The target is a DUF4318 domain-containing protein from Megamonas funiformis, possibly a single domain of it: MFNLLKKVIYIPLKDNPNPNFIEIQDLINQYCKEYNYTLRFIDNKEIEIDGKKYVYSKDFESGSRGNYAIKCIEK

The starting binder is an antibody Fv: VH: DVQLQESGPSLVKPSQTLSLTCSVTGDSITRYLWSWIRKFPGNRLEYMGYVNFDGSTSYNPSLKSRISITRDTSKNQYYLDLNSVTTEDTATYYCANGLRGYWGQGTLVTVSA VL: DIVLTQSPATLSVTPGNSVSLSCRASQSISTYLHWYQQKSHESPRLLIKFASRSLSGIPSRFSGSGSGTDFTLSINSVETEDFGMYFCQQTYSDHFTFGGGTKLEIK

Here is the predicted structure of the unmutated complex.
């Protein structure tokens, strides 16, 4: 039941399909700024967006050129 | 409106430790990567190091034996300690989150006997 | 260390003309190259990030290009407020480095 209610956020990549942590931080920050969300990085696996915790992945193998993304899954 | 402000002494004697504070308002230091950068006479910039959102650090290898960057998340401040200074450490010191476009105003630190 | 070599060291230009500033990296840094402006008595100002990405609040006359080892900052129709120092910075490695700078001055 709870898995069907989990929010998933996709943050699009730019022109680099394998971003390092600096670019990942920048992309997440730009997304949160655009949508006026608060943002706190917890560690290399977890972030807090607008008061809710997410697990995010640096591995983007399942995306496409337009679908490659940073995937954030609500905990 | 994120603001960064350096504070600390403007004069330090050789062999002492240079200690600076960066006070951040308008954003949390737990969100991004926060840096110390210095500008020498003659307009040369040197990246000194950073503290990451999780408290991990990275230091310029030429400074690694003398530098420490720490933080206090409850005060939203991060710090620079540079040990065993010489006159060659005379510079304007900046705290910055450069890729987000935030810089302090800079503080000139002179190392002189 | 990744060495960034900026050229020319000094560039004299008449306002209204266009210029290009060069930054060359000692190894490939992909697109992890950023451009800053620093005017006298001011803190550095980020102009371009990740080689070519524009920033809100930066005049459109500033543009960046390049990848790998060769990077260019272009200023179309230089204005009097553009004079000052220009630095490139890389964030490809864990040890970030700056170029030596290009001074843009009035001819």
């Amino acid at each position: 039941m709870f898995n069907l209610l989990k929010k998933v956020i996709y943050i699009p990549l730019k022109d680099n399909p394998n971003p390092n942590f600096i670019e990942i931080q920048d992309l997440i920050n730009q997304y949160c700024k655009e949508y006026n969300y608060t943002l706190r990085f917890i560690d290399n696996k977890e972030i807090e967006i607008d008061g809710k915790k997410y697990v995010y992945s640096k591995d983007f193998e399942s995306g496409s050129r337009g679908n490659y993304a940073i995937k954030c899954i609500e905990k | 409106d994120v603001q960064l402000q350096e504070s600390g002494p403007s004069l330090v004697k050789p062999s002492q430790t240079l200690s600076l504070t960066c006070s951040v308002t308008g954003d949390s230091i737990t969100r991004y990567l926060w840096s110390w950068i210095r500008k020498f006479p003659g307009n040369r910039l040197e990246y000194m190091g950073y503290v990451n959102f999780d408290g991990s650090t990275s230091y310029n290898p030429s400074l690694k034996s003398r530098i420490s960057i720490t933080r206090d998340t409850s005060k939203n401040q991060y710090y620079l300690d540079l040990n065993s200074v010489t006159t060659e450490d005379t510079a304007t010191y900046y705290c910055a989150n450069g890729l987000r476009g935030y810089w302090g105003q800079g503080t000139l630190v002179t190392v002189s006997a | 260390d990744i060495v960034l070599t900026q050229s020319p060291a000094t560039l004299s230009v008449t306002p209204g003309n266009s210029v290009s500033l060069s930054c060359r990296a000692s190894q490939s840094i992909s697109t992890y190259l950023h451009w800053y402006q620093q005017k006298s008595h001011e803190s550095p100002r980020l102009l371009i990030k990740f080689a070519s990405r524009s920033l809100s609040g930066i005049p459109s006359r500033f543009s960046g290009s390049g990848s790998g080892t060769d990077f260019t900052l272009s200023i179309n129709s230089v204005e009097t407020e553009d004079f000052g120092m220009y630095f490139c910075q890389q964030t490809y490695s864990d040890h970030f480095t700056f170029g030596g700078g290009t001074k843009l001055e009035i001819k």

The site spans a loop (Lys14 to Asn20), a helix (Phe21 to Gln30) and a strand (Leu39 to Asp43). The heavy chain meets the strand, Phe21 and Gln25, while the light chain faces the loop, Ile22, Glu23 and Asp26. Numbering is sequential along each chain. Binder residues are marked heavy or light, and all others belong to the target. Every structure and every gain, loss or tie here is computed, not measured. Each round modifies the incumbent, the best design so far.

## Round 1: heavy 100, light 32 and 92

Tyrosine in place of heavy Arg100, aspartate in place of light Tyr32 and glutamine in place of light Tyr92 give a large predicted loss. The variant cannot be placed reliably. Light Tyr32, in CDR-L1, hydrogen-bonds to Asn16, Glu23 and the Asn20 backbone, whereas the other replaced residues only graze the target. A short acid facing Glu23 is the likeliest culprit.

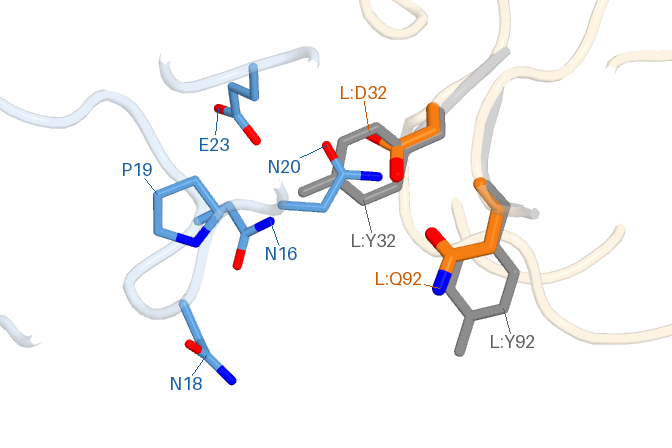
Light Asp32 and Gln92 overlaid on the earlier pose near Asn16, Asn20 and Glu23, with old side chains gray, new ones orange and target residues blue. Throughout, dashed lines are the polar contacts of just the one model drawn; the text counts only contacts that most of the models share.

## Round 2: heavy 32 and 33, light 50

With isoleucine in place of heavy Tyr32, tryptophan in place of heavy Leu33 and threonine in place of light Phe50, the design is predicted to bind far more weakly. No dependable pose emerges. Heavy Leu33 rests against Phe21, and light Phe50 covers Glu23 and Asp26. Crowding the first contact or shrinking the second could be responsible.

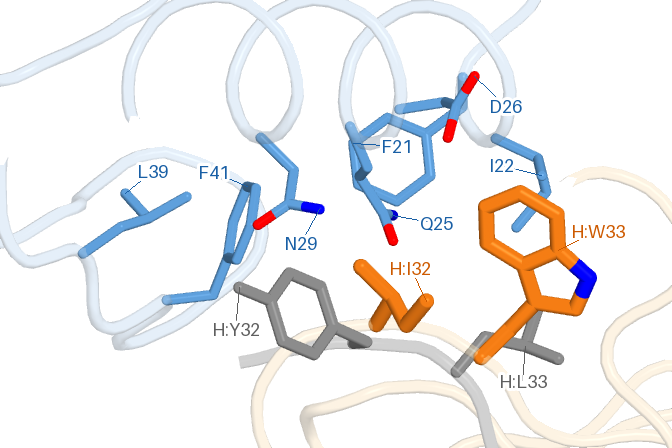
Heavy Ile32 and Trp33 with Phe21, Gln25 and Phe41.

## Round 3: light 30

Aspartate in place of light Ser30, in CDR-L1, is predicted to be very harmful. The serine merely brushes Asn16, yet the variant has no trustworthy pose. So small a contact explains little, though repulsion from the acidic Asp15 and Glu23 is plausible.

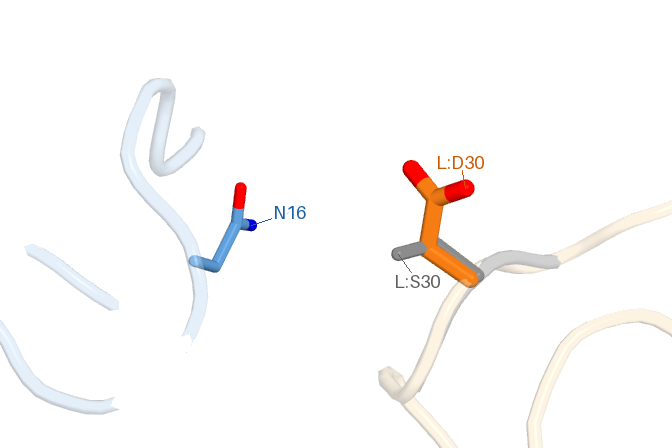
Light Asp30 overlaid on the earlier pose beside Asn16.

## Round 4: heavy 32 and 53, light 92

Phenylalanine in place of heavy Tyr32, isoleucine in place of heavy Phe53 and asparagine in place of light Tyr92 are predicted to be harmless together. Heavy 32, formerly marginal, settles against Gln25 and Asp26. Heavy 53 keeps Phe41 but releases Gln25, Ile42 and Asp43, and light 92 still skims Asn20. The changes may offset each other, and the incumbent stays.

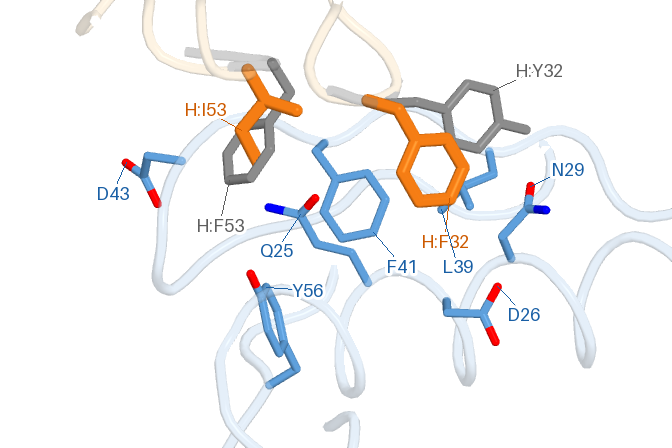
Heavy Ile53 and Phe32 with Gln25, Asp26 and Phe41.

## Round 5: heavy 32, 53 and 98

Phenylalanine in place of heavy Tyr32 and isoleucine in place of both heavy Phe53 and heavy Gly98 leave predicted binding about level. Heavy Phe32 now meets Asn29 and Phe41, and heavy Ile53 meets Phe21, Phe41 and Asp43. Heavy 98, in CDR-H3, makes no lasting contact as either residue, which may explain the tolerance. Nothing is carried forward.

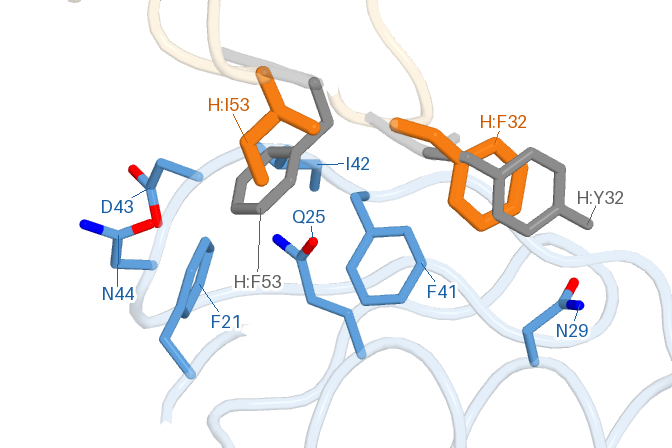
Heavy Ile53 and Phe32 with Phe21, Asn29 and Phe41.

## Round 6: heavy 53

Alone, isoleucine in place of heavy Phe53 is predicted to be neutral. This CDR-H2 position gives up Ile42 and Asp43 but holds Gln25 and Phe41. A smaller hydrophobic group apparently suffices, without displacing the incumbent.

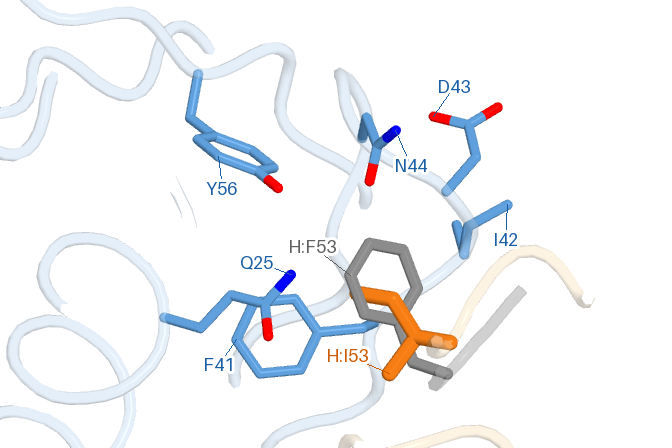
Heavy Ile53 with Gln25, Phe41, Ile42 and Asp43.

## Round 7: heavy 31, light 49 and 96

A large predicted loss follows tryptophan in place of heavy Arg31, threonine in place of light Lys49 and methionine in place of light Phe96. The pose becomes uncertain. The original residues supply, respectively, a hydrogen bond to the Leu39 backbone, a salt bridge to Asp26 and nonpolar cover for Ile22. Disturbing any of these might matter.

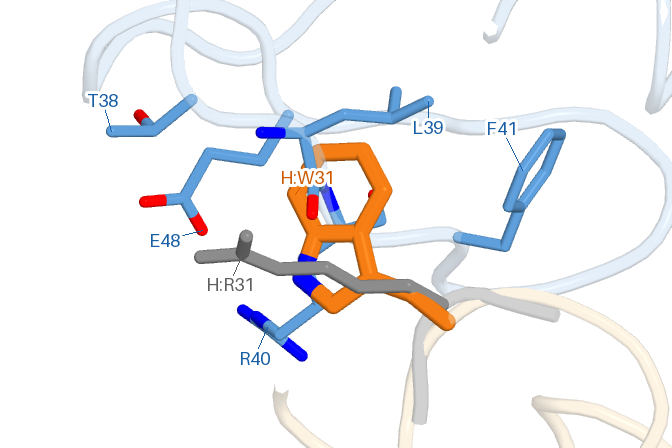
Heavy Trp31 overlaid on the earlier pose near Leu39, Arg40 and Phe41.

## Round 8: heavy 50, light 49 and 50

Leucine in place of heavy Tyr50, histidine in place of light Lys49 and asparagine in place of light Phe50 are predicted to weaken binding greatly. No convincing complex forms. Heavy Tyr50 only grazes Phe21, so suspicion falls on the light pair. Mostly uncharged histidine is a poor partner for Asp26, and asparagine lacks the broad ring that lay across the helix.

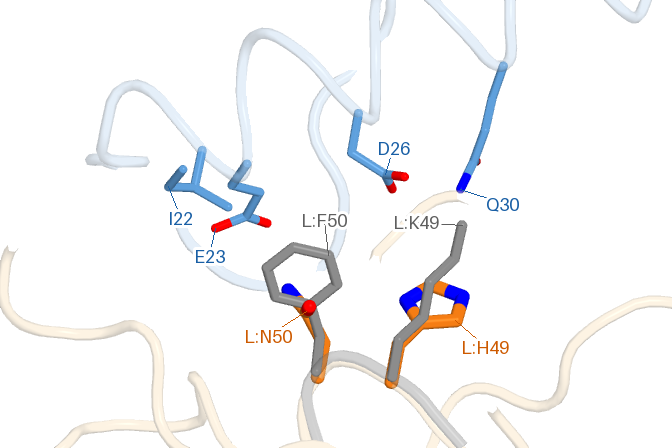
Light Asn50 and His49 overlaid on the earlier pose near Glu23 and Asp26.

## Round 9: heavy 33, light 32 and 91

Alanine in place of heavy Leu33, valine in place of light Tyr32 and aspartate in place of light Thr91 bring a steep predicted loss. The variant's position is unresolved. Alanine may fall short of Phe21, valine cannot reproduce the tyrosine's hydrogen bonds, and aspartate adds charge where the light Thr91 backbone bonds to Asn20. Their effects cannot be separated.

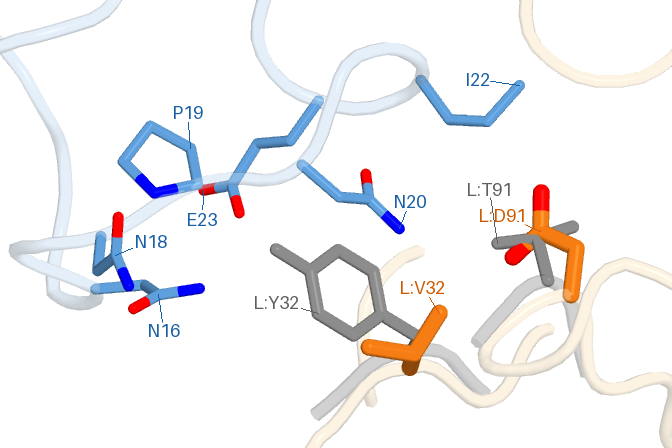
Light Val32 and Asp91 overlaid on the earlier pose near Asn20, Ile22 and Glu23.

## Round 10: heavy 32, 53 and 99

With phenylalanine in place of heavy Tyr32 and isoleucine in place of both heavy Phe53 and heavy Leu99, the design is predicted to bind more tightly. Heavy Ile99, in CDR-H3, presses against Ile22 and Asp26, which leucine only skimmed. Heavy Phe32 lies along Ile22, Gln25 and Asp26, and heavy Ile53 retains Gln25 and Phe41. The backbones of heavy Arg31 and Leu33 gain hydrogen bonds to Asn29 and Gln25, respectively. Earlier ties hint that heavy Ile99 matters, but it is never tested alone. All three substitutions enter the new incumbent.

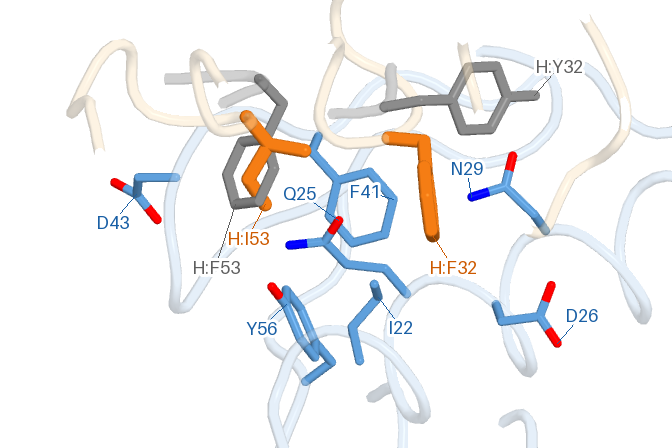
Heavy Ile53 and Phe32 with Ile22, Gln25, Asp26 and Phe41.

## Round 11: heavy 31

Asparagine in place of heavy Arg31, in CDR-H1, yields a predicted gain and is kept. Arginine's side-chain hydrogen bond to Asn29 goes, while the backbone bond remains. Asparagine hydrogen-bonds to the backbone of both Leu39 and Phe41. Its compact amide, both donor and acceptor, seems well matched to the strand's edge.

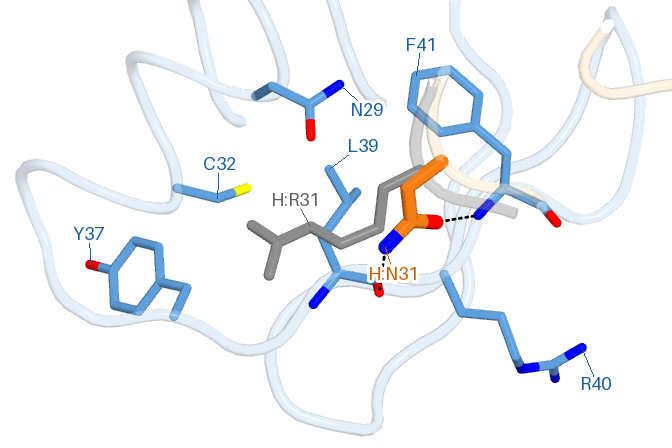
Heavy Asn31 with Asn29, Leu39 and Phe41.

## Round 12: light 50

Tryptophan in place of light Phe50, in CDR-L2, is predicted to be harmful and is dropped. The larger ring keeps Glu23 and Asp26, reaches Ile22 and hydrogen-bonds to Asp26. Meanwhile, heavy Asn31 loses its bond to Asn29 and shifts toward Arg40. These contacts do not clearly explain the loss.

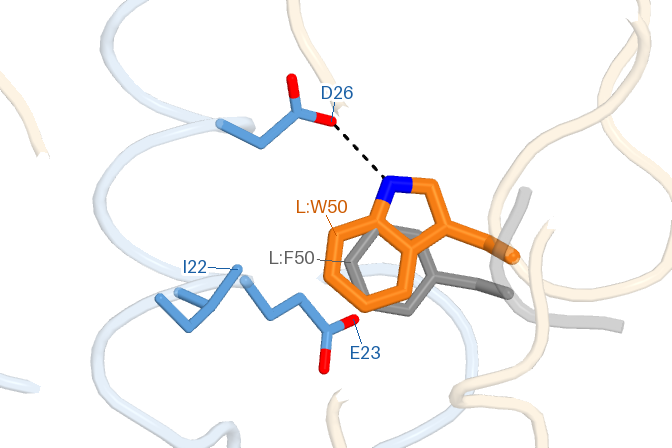
Light Trp50 with Ile22, Glu23 and Asp26.

## Round 13: heavy 32 and 50, light 52

Isoleucine in place of heavy Phe32, histidine in place of heavy Tyr50 and alanine in place of light Ser52 produce a large predicted loss. No reliable pose remains. The incumbent's heavy Phe32 lies along the helix and heavy Tyr50 now leans on Phe21, while light Ser52 hardly reaches Asp15. Heavy Ile32 also appeared in round 2, suggesting, without proving, that this position needs a ring.

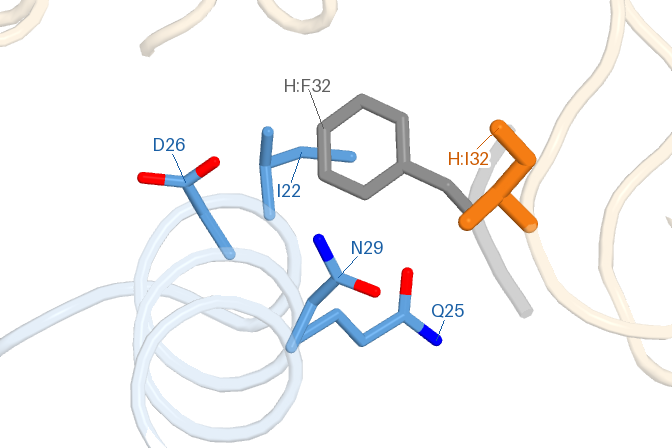
Heavy Ile32 with Ile22, Gln25, Asp26 and Asn29.

## Round 14: heavy 33 and 53, light 52

Given tryptophan in place of heavy Leu33, tyrosine in place of heavy Ile53 and arginine in place of light Ser52, the design is predicted to bind more weakly. Light Arg52 gains a salt bridge to Asp15, and heavy Tyr53 extends to Ile42 and Asp43. Heavy Trp33, however, loses Phe21 and the backbone bond to Gln25, perhaps through excess bulk. The incumbent stands.

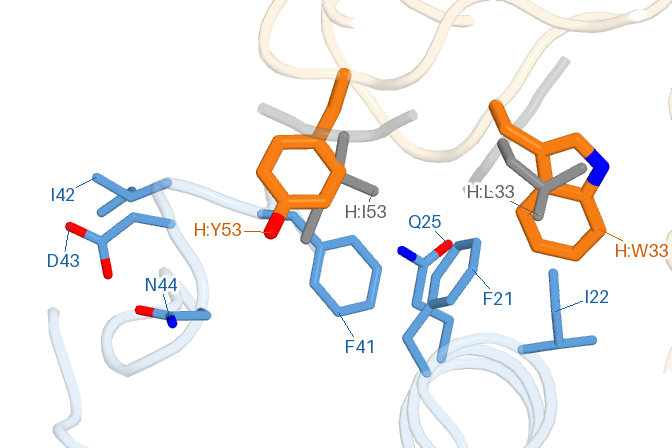
Heavy Tyr53 and Trp33 with Phe21, Gln25 and Phe41.

## Round 15: heavy 29, 33 and 100

Valine in place of both heavy Ile29 and heavy Leu33, with glutamine in place of heavy Arg100, is predicted to be helpful. Heavy Val33 releases Ile22 but preserves Phe21 and the Gln25 bond. Heavy 29 stays off the interface, and heavy Gln100 forfeits arginine's salt bridge to Asp26. Heavy Phe32 gains Asn29 and Leu39, while heavy Asn31 shifts as in round 12. A better seating of CDR-H1 is possible, but the contacts leave the cause open. All three are kept.

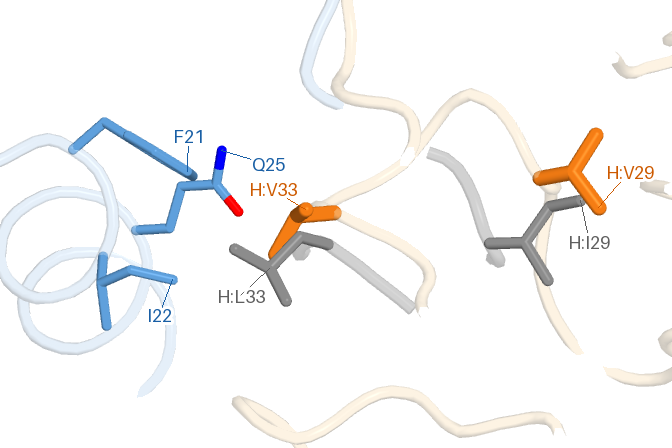
Heavy Val33 and Val29 with Phe21, Ile22 and Gln25.

## Round 16: heavy 31

Serine in place of heavy Asn31 gives a predicted loss. It keeps the hydrogen bond to the Phe41 backbone but not that to Leu39, and heavy Val33 loses its bond to Gln25. Serine is probably too short to bridge the strand positions, and asparagine stays.

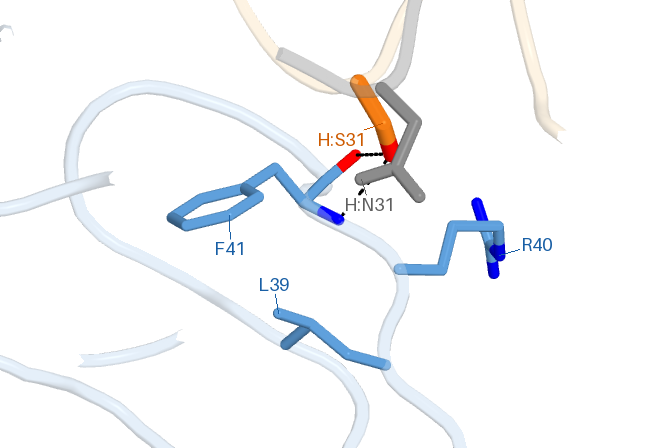
Heavy Ser31 with Leu39, Arg40 and Phe41.

## What the target wants

The best design, from round 15, is predicted to bind far more tightly than the start: VH: DVQLQESGPSLVKPSQTLSLTCSVTGDSVTNFVWSWIRKFPGNRLEYMGYVNIDGSTSYNPSLKSRISITRDTSKNQYYLDLNSVTTEDTATYYCANGIQGYWGQGTLVTVSA VL: DIVLTQSPATLSVTPGNSVSLSCRASQSISTYLHWYQQKSHESPRLLIKFASRSLSGIPSRFSGSGSGTDFTLSINSVETEDFGMYFCQQTYSDHFTFGGGTKLEIK

It carries heavy Val29, Asn31, Phe32, Val33, Ile53, Ile99 and Gln100, with the light chain unchanged.

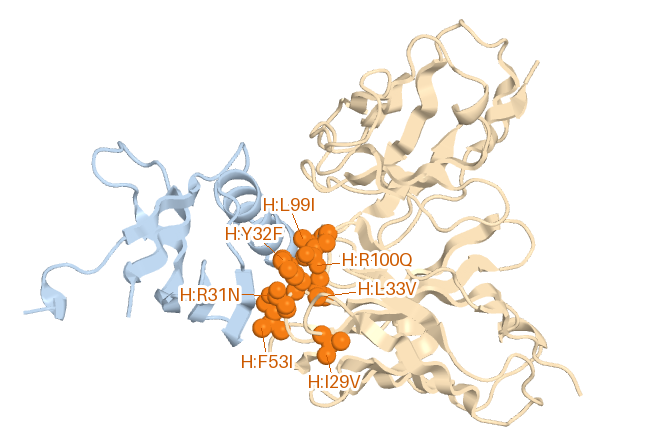
The final complex, with the target pale blue, the binder pale orange and side chains that differ from the start as orange spheres.

Along the strand, the predictions favor a compact amide at heavy 31, the only substitution to give a gain alone. Around Phe21, Ile22, Gln25 and Phe41 they favor snug hydrophobic groups: phenylalanine at heavy 32, a modest aliphatic residue at heavy 33, isoleucine or phenylalanine at heavy 53, and isoleucine at heavy 99.

On the light chain, they favor keeping Tyr32 for its hydrogen bonds, Phe50 and Phe96 against the helix, and Lys49 and Arg53 opposite the target's Asp26, Asp15 and Glu23, though most of this evidence is indirect. They disfavor acids in CDR-L1, serine at heavy 31, and tryptophan at light 50 and probably heavy 33. An added hydrogen bond or salt bridge does not by itself ensure a predicted gain.